Q: The target is an RNA-binding protein from Candidatus Cloacimonadota: MSSFVKISSIIENLIQNLSEKGFSREIKTAFLWRRIVGDILDNKTRILKLDNDVLYILVENNIWLQELVLKKTEILDRLNSQLDPPYQIKNIIFSLSSKKITA

The starting nanobody, numbered sequentially along its chain, is: QVQLVESGGGLVQAGGSLRLSCAASGFTFSSQKMWWYRQAPGKEREWVAAIGGSGSTTWYADSVKGRFTISRDNAKNTVYLQMNSLKPEDTAVYYCNVTVLDSSGLLRPYWGQGTQVTVSA

Predicted starting complex, target first:
Amino acid sequence: MSSFVKISSIIENLIQNLSEKGFSREIKTAFLWRRIVGDILDNKTRILKLDNDVLYILVENNIWLQELVLKKTEILDRLNSQLDPPYQIKNIIFSLSSKKITA
Amino acid sequence: QVQLVESGGGLVQAGGSLRLSCAASGFTFSSQKMWWYRQAPGKEREWVAAIGGSGSTTWYADSVKGRFTISRDNAKNTVYLQMNSLKPEDTAVYYCNVTVLDSSGLLRPYWGQGTQVTVSA
């Protein structure tokens, strides 16, 4: 019981430390992605780049791509909730990967 | 359980002032960025202001800069929005918001029920 609570606190502290240590928006986004989309979708996606406030994500197949496209606004809102207003991400573009994405 | 409860809304004449409060519970308040949003009838919800966990850093939408001030009292787990020089276009339901990890370890947004602000000409 207490160790489960400590794990959650460790993750929260890591998120705060990313902000305090001046890590790039790309690093923060990579850390936050799993906490937003969950383990399954994280294992089926890869961050390609973050360019001009647009996040590019490669997705393993059309089934997962369709799921992510439907949730884009929700995902974007959750990402941006952890970023300071000047560094907001404006859009996410999902593309199919020509290769399998391995964990 | 995360709970956010807004209060302090009401009817005020243009040029007047209101102070909104958001009482928070169920999470580590002092470590979390807090947000104010508003939604006018027929319009999309829009961001108004944000404040960092310590209260030392604040951000404002251009439409409210110089008129609104966000603050927090970490001892009372409360975030405030002081609204001065109110205009009819400030009429909206005002919401506070936080996004924190749920029991599954996923970042999840939580919203209060909102408080109505009506600014008459």

A: All structures and binding effects discussed here are predicted by computer rather than measured.

Q: What does Thr28Gln + Gln32Asn + Gly105Phe do in the first round?

A: In the binder's CDR1, Thr28 has no steady contact and Gln32 only grazes target Glu12. In CDR3, the Gly105 backbone hydrogen-bonds to target Arg35. The variant is predicted to bind more tightly and becomes the parent, the design that further changes build on.

Gln28 now hydrogen-bonds to target Ser9 and Asn13, Asn32 to Glu12, and the binder's unchanged Ser31 to Asn13. Phe105 keeps the backbone bond and lies against target Phe4, Ile7 and Ser8. Both the polar links and the covered hydrophobic surface may help, but no single change can be credited.

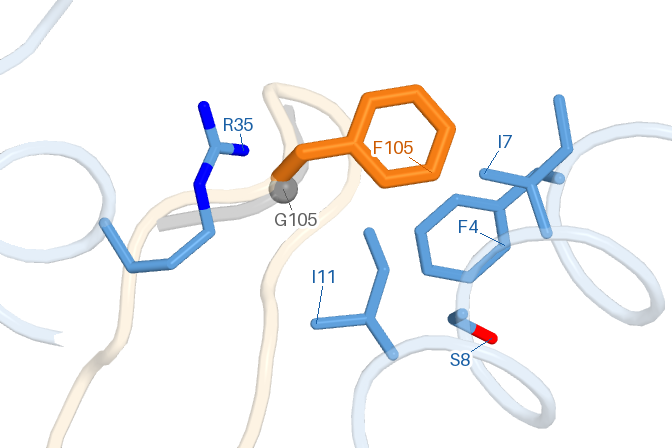
Gly105Phe is shown with the old residue gray, the new one orange, and target Phe4, Ile7, Ser8, Ile11 and Arg35 blue. The close-ups each come from a single predicted structure, whose polar contacts are dashed; the description keeps to bonds found in a majority of the models.

Q: What about Ser31Phe?

A: Ser31, in CDR1, hydrogen-bonds to target Asn13. Predicted binding is about the same, so the parent stays. The ring rests against target Ser9, Glu12 and Asn13, while both this position and binder Gln28 lose their bonds to Asn13. Added surface contact may offset the lost polar links.

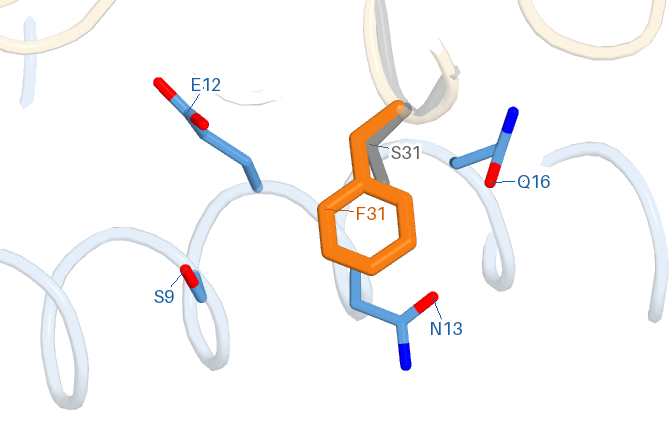
Ser31Phe appears beside target Ser9, Glu12, Asn13 and Gln16.

Q: How does Trp35Glu + Trp59Thr + Pro109Phe fare?

A: Binder Trp35 touches target Ser81 and Pro85 and hydrogen-bonds to the Ser81 backbone. Trp59 covers target Asp84, Pro85 and Pro86, and Pro109 meets target Arg78. The modelled interface deteriorates sharply, and no reliable binding arrangement emerges. Stripping large rings from the target's prolines is a plausible cause, though this round cannot separate the changes.

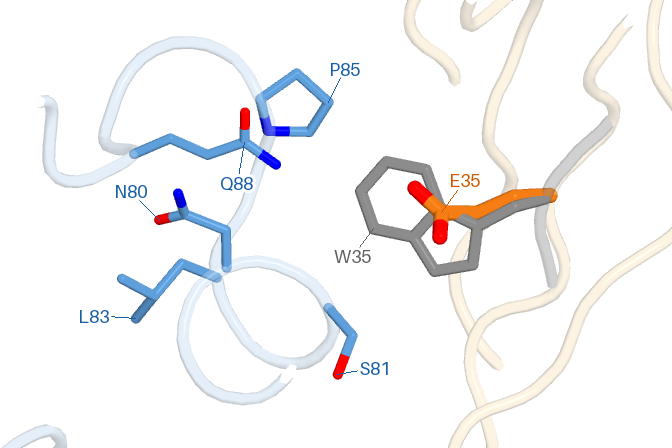
Trp35Glu is overlaid on the parent's pose near target Asn80, Ser81, Leu83 and Pro85.

Q: And Leu101Phe, in CDR3?

A: Leu101 sits against Ser8, Ile11 and Glu12 on a target helix, its backbone hydrogen-bonded to Glu12. Predicted binding is much weaker. Phe101 keeps that bond and touches target Ile11, Glu12, Ile15 and Arg35. Elsewhere, binder Ser103 reaches target Phe4, Phe105 leaves Ser8, and Gln28 loses its bond to Asn13. The bulkier ring may push the loop out of its best fit.

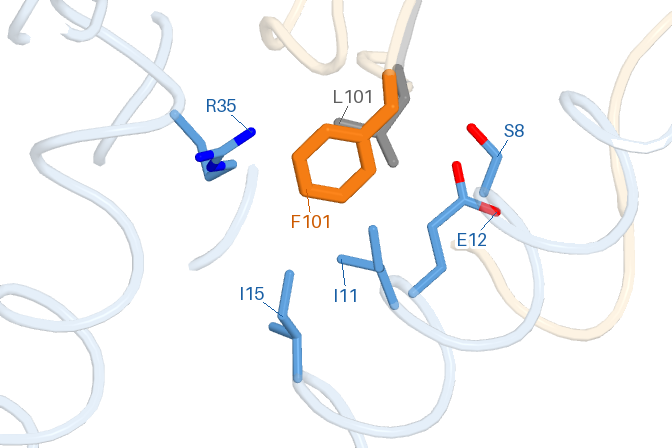
Leu101Phe is drawn among target Ser8, Ile11, Glu12, Ile15 and Arg35.

Q: What happens with Pro109Asn?

A: Pro109, in CDR3, leans on target Arg78. The modelled interaction gets far weaker. Asn109 still touches Arg78, and binder Leu107 gains contact with target Ile15, but Gln28 loosens from target Ser9 and Asn13, and Leu101 loses its backbone bond to Glu12. The local contact does not explain the drop; proline's rigidity may be holding the loop in shape.

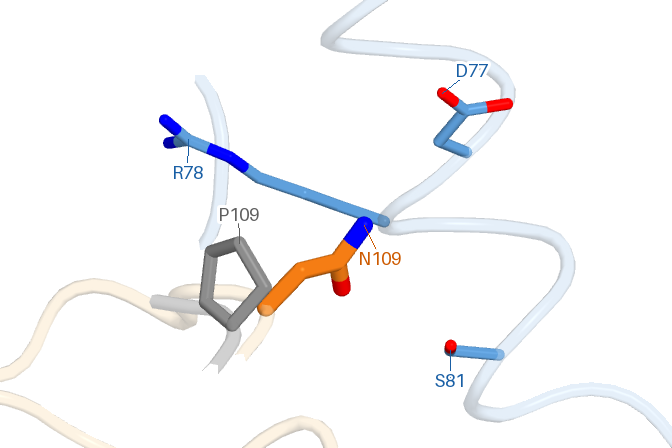
Pro109Asn is shown with target Asp77, Arg78 and Ser81.

Q: What does Pro109Phe do alone?

A: It replaces the same proline beside target Arg78. The predicted effect is strongly negative, and the binder cannot be placed with confidence. With polar and aromatic replacements both faring poorly, proline's compact shape or backbone constraint probably matters.

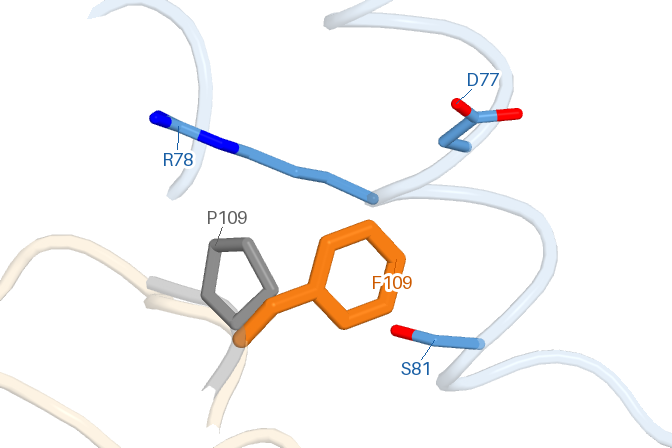
Pro109Phe appears near target Asp77, Arg78 and Ser81.

Q: How about Trp59Leu, in CDR2?

A: Trp59 lies across Asp84, Pro85 and Pro86 in a target loop. This variant is predicted to bind far more weakly, with no dependable structure to inspect. Prolines often stack well on aromatic rings, and leucine, though hydrophobic, lacks the broad flat face this loop seems to suit.

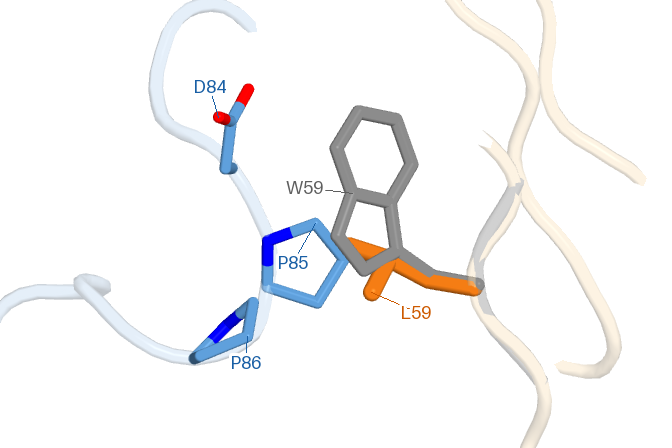
Trp59Leu is superimposed on the parent's pose beside target Asp84, Pro85 and Pro86.

Q: What comes of Ser31His + Thr99Arg + Phe105Leu?

A: Binder Ser31 bonds to target Asn13. Thr99 touches and hydrogen-bonds to target Ser81, while its backbone bonds to Gln82. Phe105 contacts target Phe4, Ile7, Ser8 and Arg35. Predicted binding is much weaker, and the new contacts are uncertain. Arginine may be too long for threonine's place, but either accompanying change could contribute.

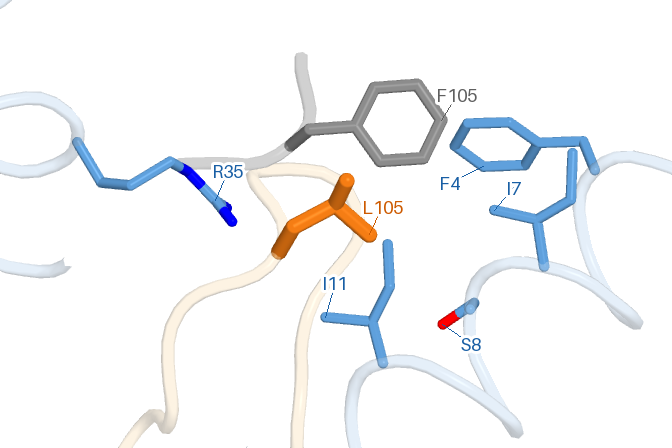
Phe105Leu is drawn with target Phe4, Ile7, Ser8, Ile11 and Arg35.

Q: And Lys33Leu + Thr99Asn + Leu101Ile?

A: Binder Lys33 forms a salt bridge with target Asp84, Thr99 holds target Ser81 and Gln82, and Leu101 meets target Ser8, Ile11 and Glu12. The modelled interface deteriorates badly, leaving no trustworthy arrangement. Leucine cannot form the salt bridge, a likely cost, though it cannot be disentangled from the reshaped CDR3 side chains.

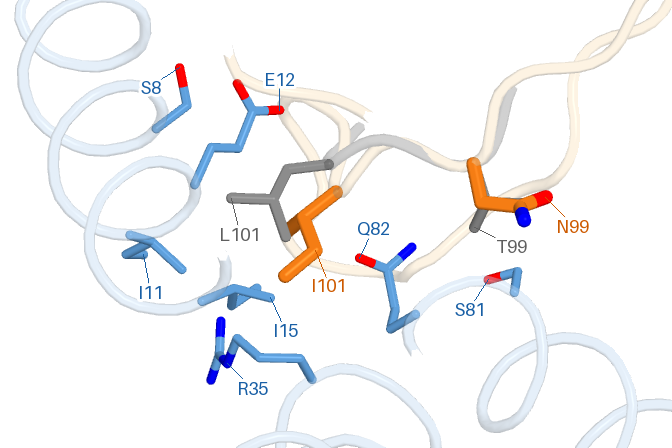
Leu101Ile + Thr99Asn is overlaid on the parent's pose near target Ser8, Ile11, Glu12, Ser81 and Gln82.

Q: What is the effect of Trp35Tyr + Gly53Lys + Leu107Phe?

A: Binder Trp35 engages target Ser81 and Pro85, and Gly53 just brushes target Gln16. Leu107 nestles against target Arg35, Ile36 and Gln82, with its backbone hydrogen-bonded to Arg78 and to the Arg35 backbone. The modelled interaction gets much weaker, and the binder's placement is unclear. Crowding at position 53 or 107, or loss of the tryptophan's hydrogen bond, could be responsible.

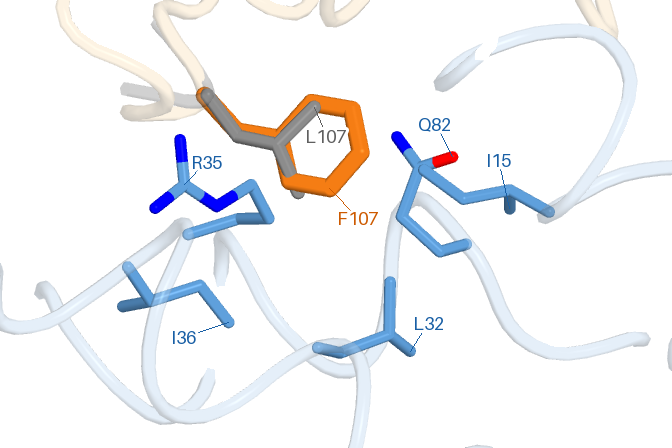
Leu107Phe is laid over the parent's pose among target Ile15, Leu32, Arg35, Ile36 and Gln82.

Q: How does Trp59Val compare with the parent?

A: The parent's tryptophan spans target Asp84, Pro85 and Pro86. With valine, predicted binding is far weaker and no convincing complex forms. A short, branched side chain probably cannot cover both prolines.

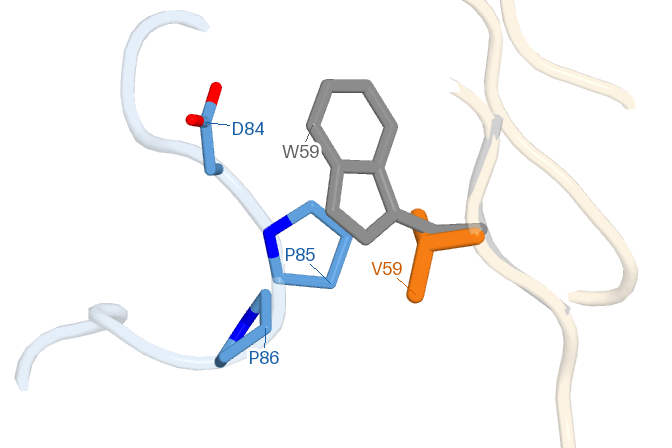
Trp59Val is placed on the parent's pose by target Asp84, Pro85 and Pro86.

Q: And Trp59Gly?

A: This removes the side chain facing that same target loop. The predicted effect is strongly negative, again without a reliable structure. Together, leucine, valine and glycine suggest that the large aromatic surface is what counts here.

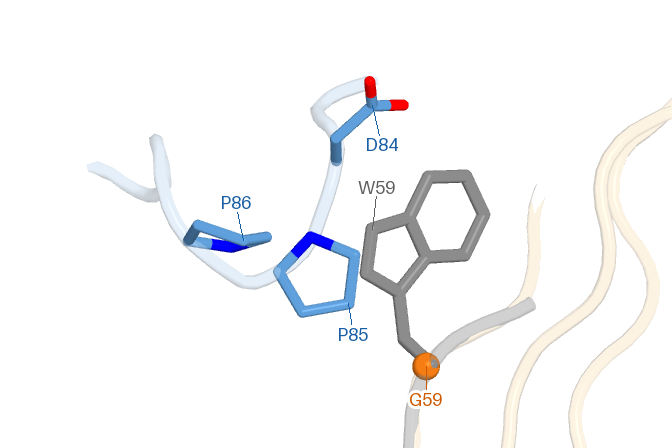
Trp59Gly is overlaid on the parent's pose with target Asp84, Pro85 and Pro86.

Q: What does Arg108Gln do?

A: Binder Arg108, in CDR3, makes only glancing contact with target Arg78. The variant is predicted to bind much more tightly and becomes the new parent. Gln108 hydrogen-bonds to Arg78, and binder Lys33 gains contact with target Gln82. The likely reason is that a neutral hydrogen-bond acceptor replaces a positive charge near another positive charge. The gain comes even though Gln28 loses its bond to target Asn13 and Leu101 its backbone bond to target Glu12, so neither link appears essential.

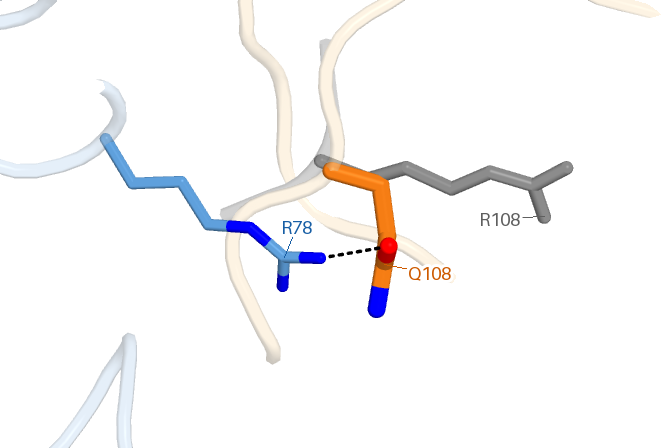
Arg108Gln is shown beside target Arg78.

Q: What about Leu106Lys?

A: Leu106, also in CDR3, rests on target Arg35. Against the new parent, the modelled interface deteriorates greatly. Lys106 touches target Gly38 instead. Leucine probably suits the hydrocarbon stretch of the arginine side chain, whereas lysine brings a repelling charge.

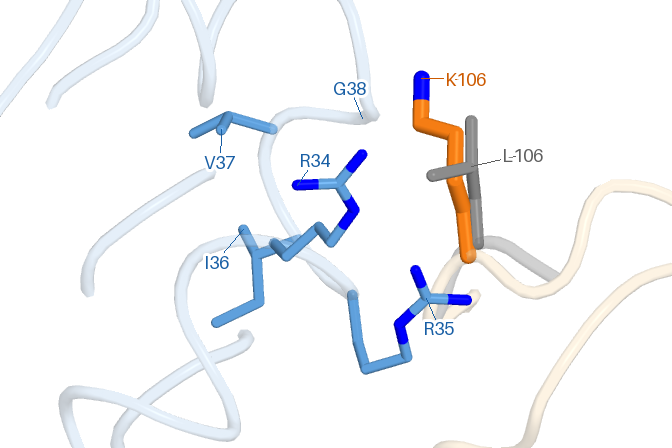
Leu106Lys appears with target Arg34, Arg35, Ile36, Val37 and Gly38.

Q: How does Thr99Gln turn out?

A: Thr99, at the base of CDR3, hydrogen-bonds to target Ser81 and, through its backbone, to Gln82. Predicted binding is much weaker, and no clear arrangement is found. Glutamine can also form hydrogen bonds, so threonine's short, branched shape seems to matter beyond its polarity.

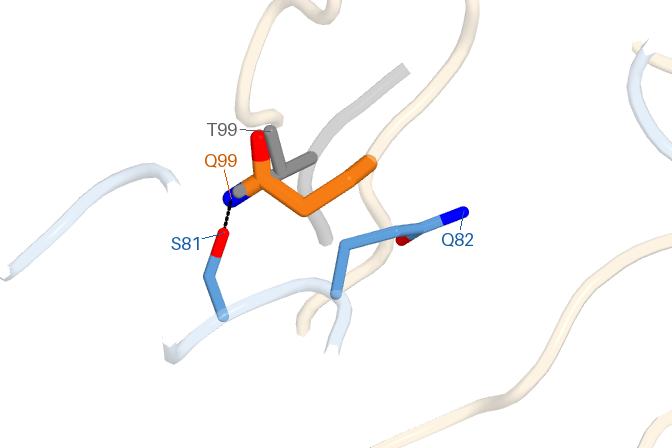
Thr99Gln is drawn next to target Ser81 and Gln82.

Q: And Thr99His + Leu101Arg + Gln108Asp?

A: Binder Thr99 engages target Ser81 and Gln82, Leu101 lies on target Ser8, Ile11 and Glu12, and Gln108 bonds to target Arg78. The modelled interaction gets far weaker, with no dependable contacts to read. Aspartate could in principle pair with Arg78, but histidine may crowd Ser81, and arginine puts a charge by hydrophobic Ile11. Their separate effects are unknown.

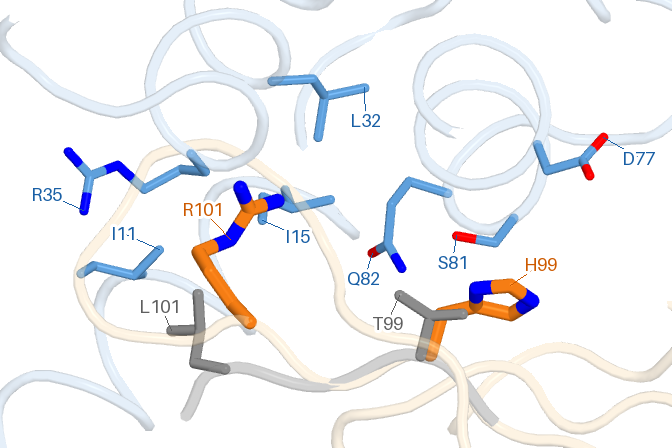
Leu101Arg + Thr99His is superimposed on the parent's pose near target Ile11, Ile15, Arg35, Ser81 and Gln82.

Q: Which design is best overall?

A: The one carrying Thr28Gln + Gln32Asn + Gly105Phe + Arg108Gln. It is predicted to bind far more tightly than the start, with a confidently modelled interface. Its sequence is: QVQLVESGGGLVQAGGSLRLSCAASGFQFSSNKMWWYRQAPGKEREWVAAIGGSGSTTWYADSVKGRFTISRDNAKNTVYLQMNSLKPEDTAVYYCNVTVLDSSFLLQPYWGQGTQVTVSA

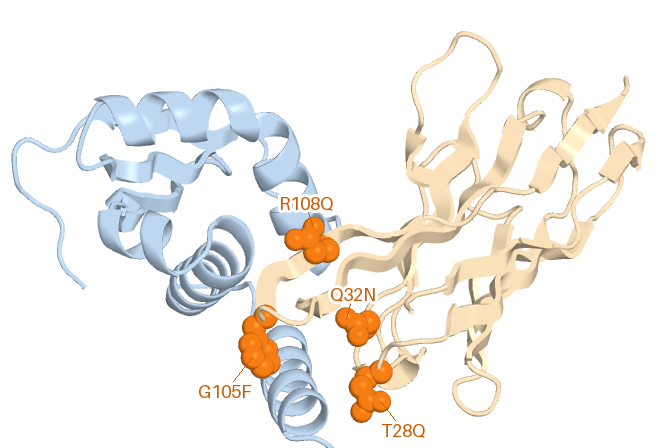
The final complex is shown with the target pale blue, the binder pale orange, and side chains that differ from the start as orange spheres.

Q: What does this target want from a binder?

A: Around the target's Ser81 to Pro86 stretch, the predictions favor broad aromatic side chains, most clearly binder Trp59, and a small polar Thr99. Binder Trp35 and framework Trp47 also meet Pro85, and Lys33 pairs with Asp84, although no round isolates their contributions.

Along the target helix from Phe4 to Asn13, they favor leucine at binder position 101 and, as a group, Phe105 on the hydrophobic patch with Gln28 and Asn32 supplying hydrogen bonds. Near target Arg35 and Arg78, they favor hydrophobic Leu106 and Leu107, neutral polar Gln108 and rigid Pro109.

They argue against positive charges facing those arginines, shrinking Trp59, enlarging Thr99 or Leu101, and replacing Pro109.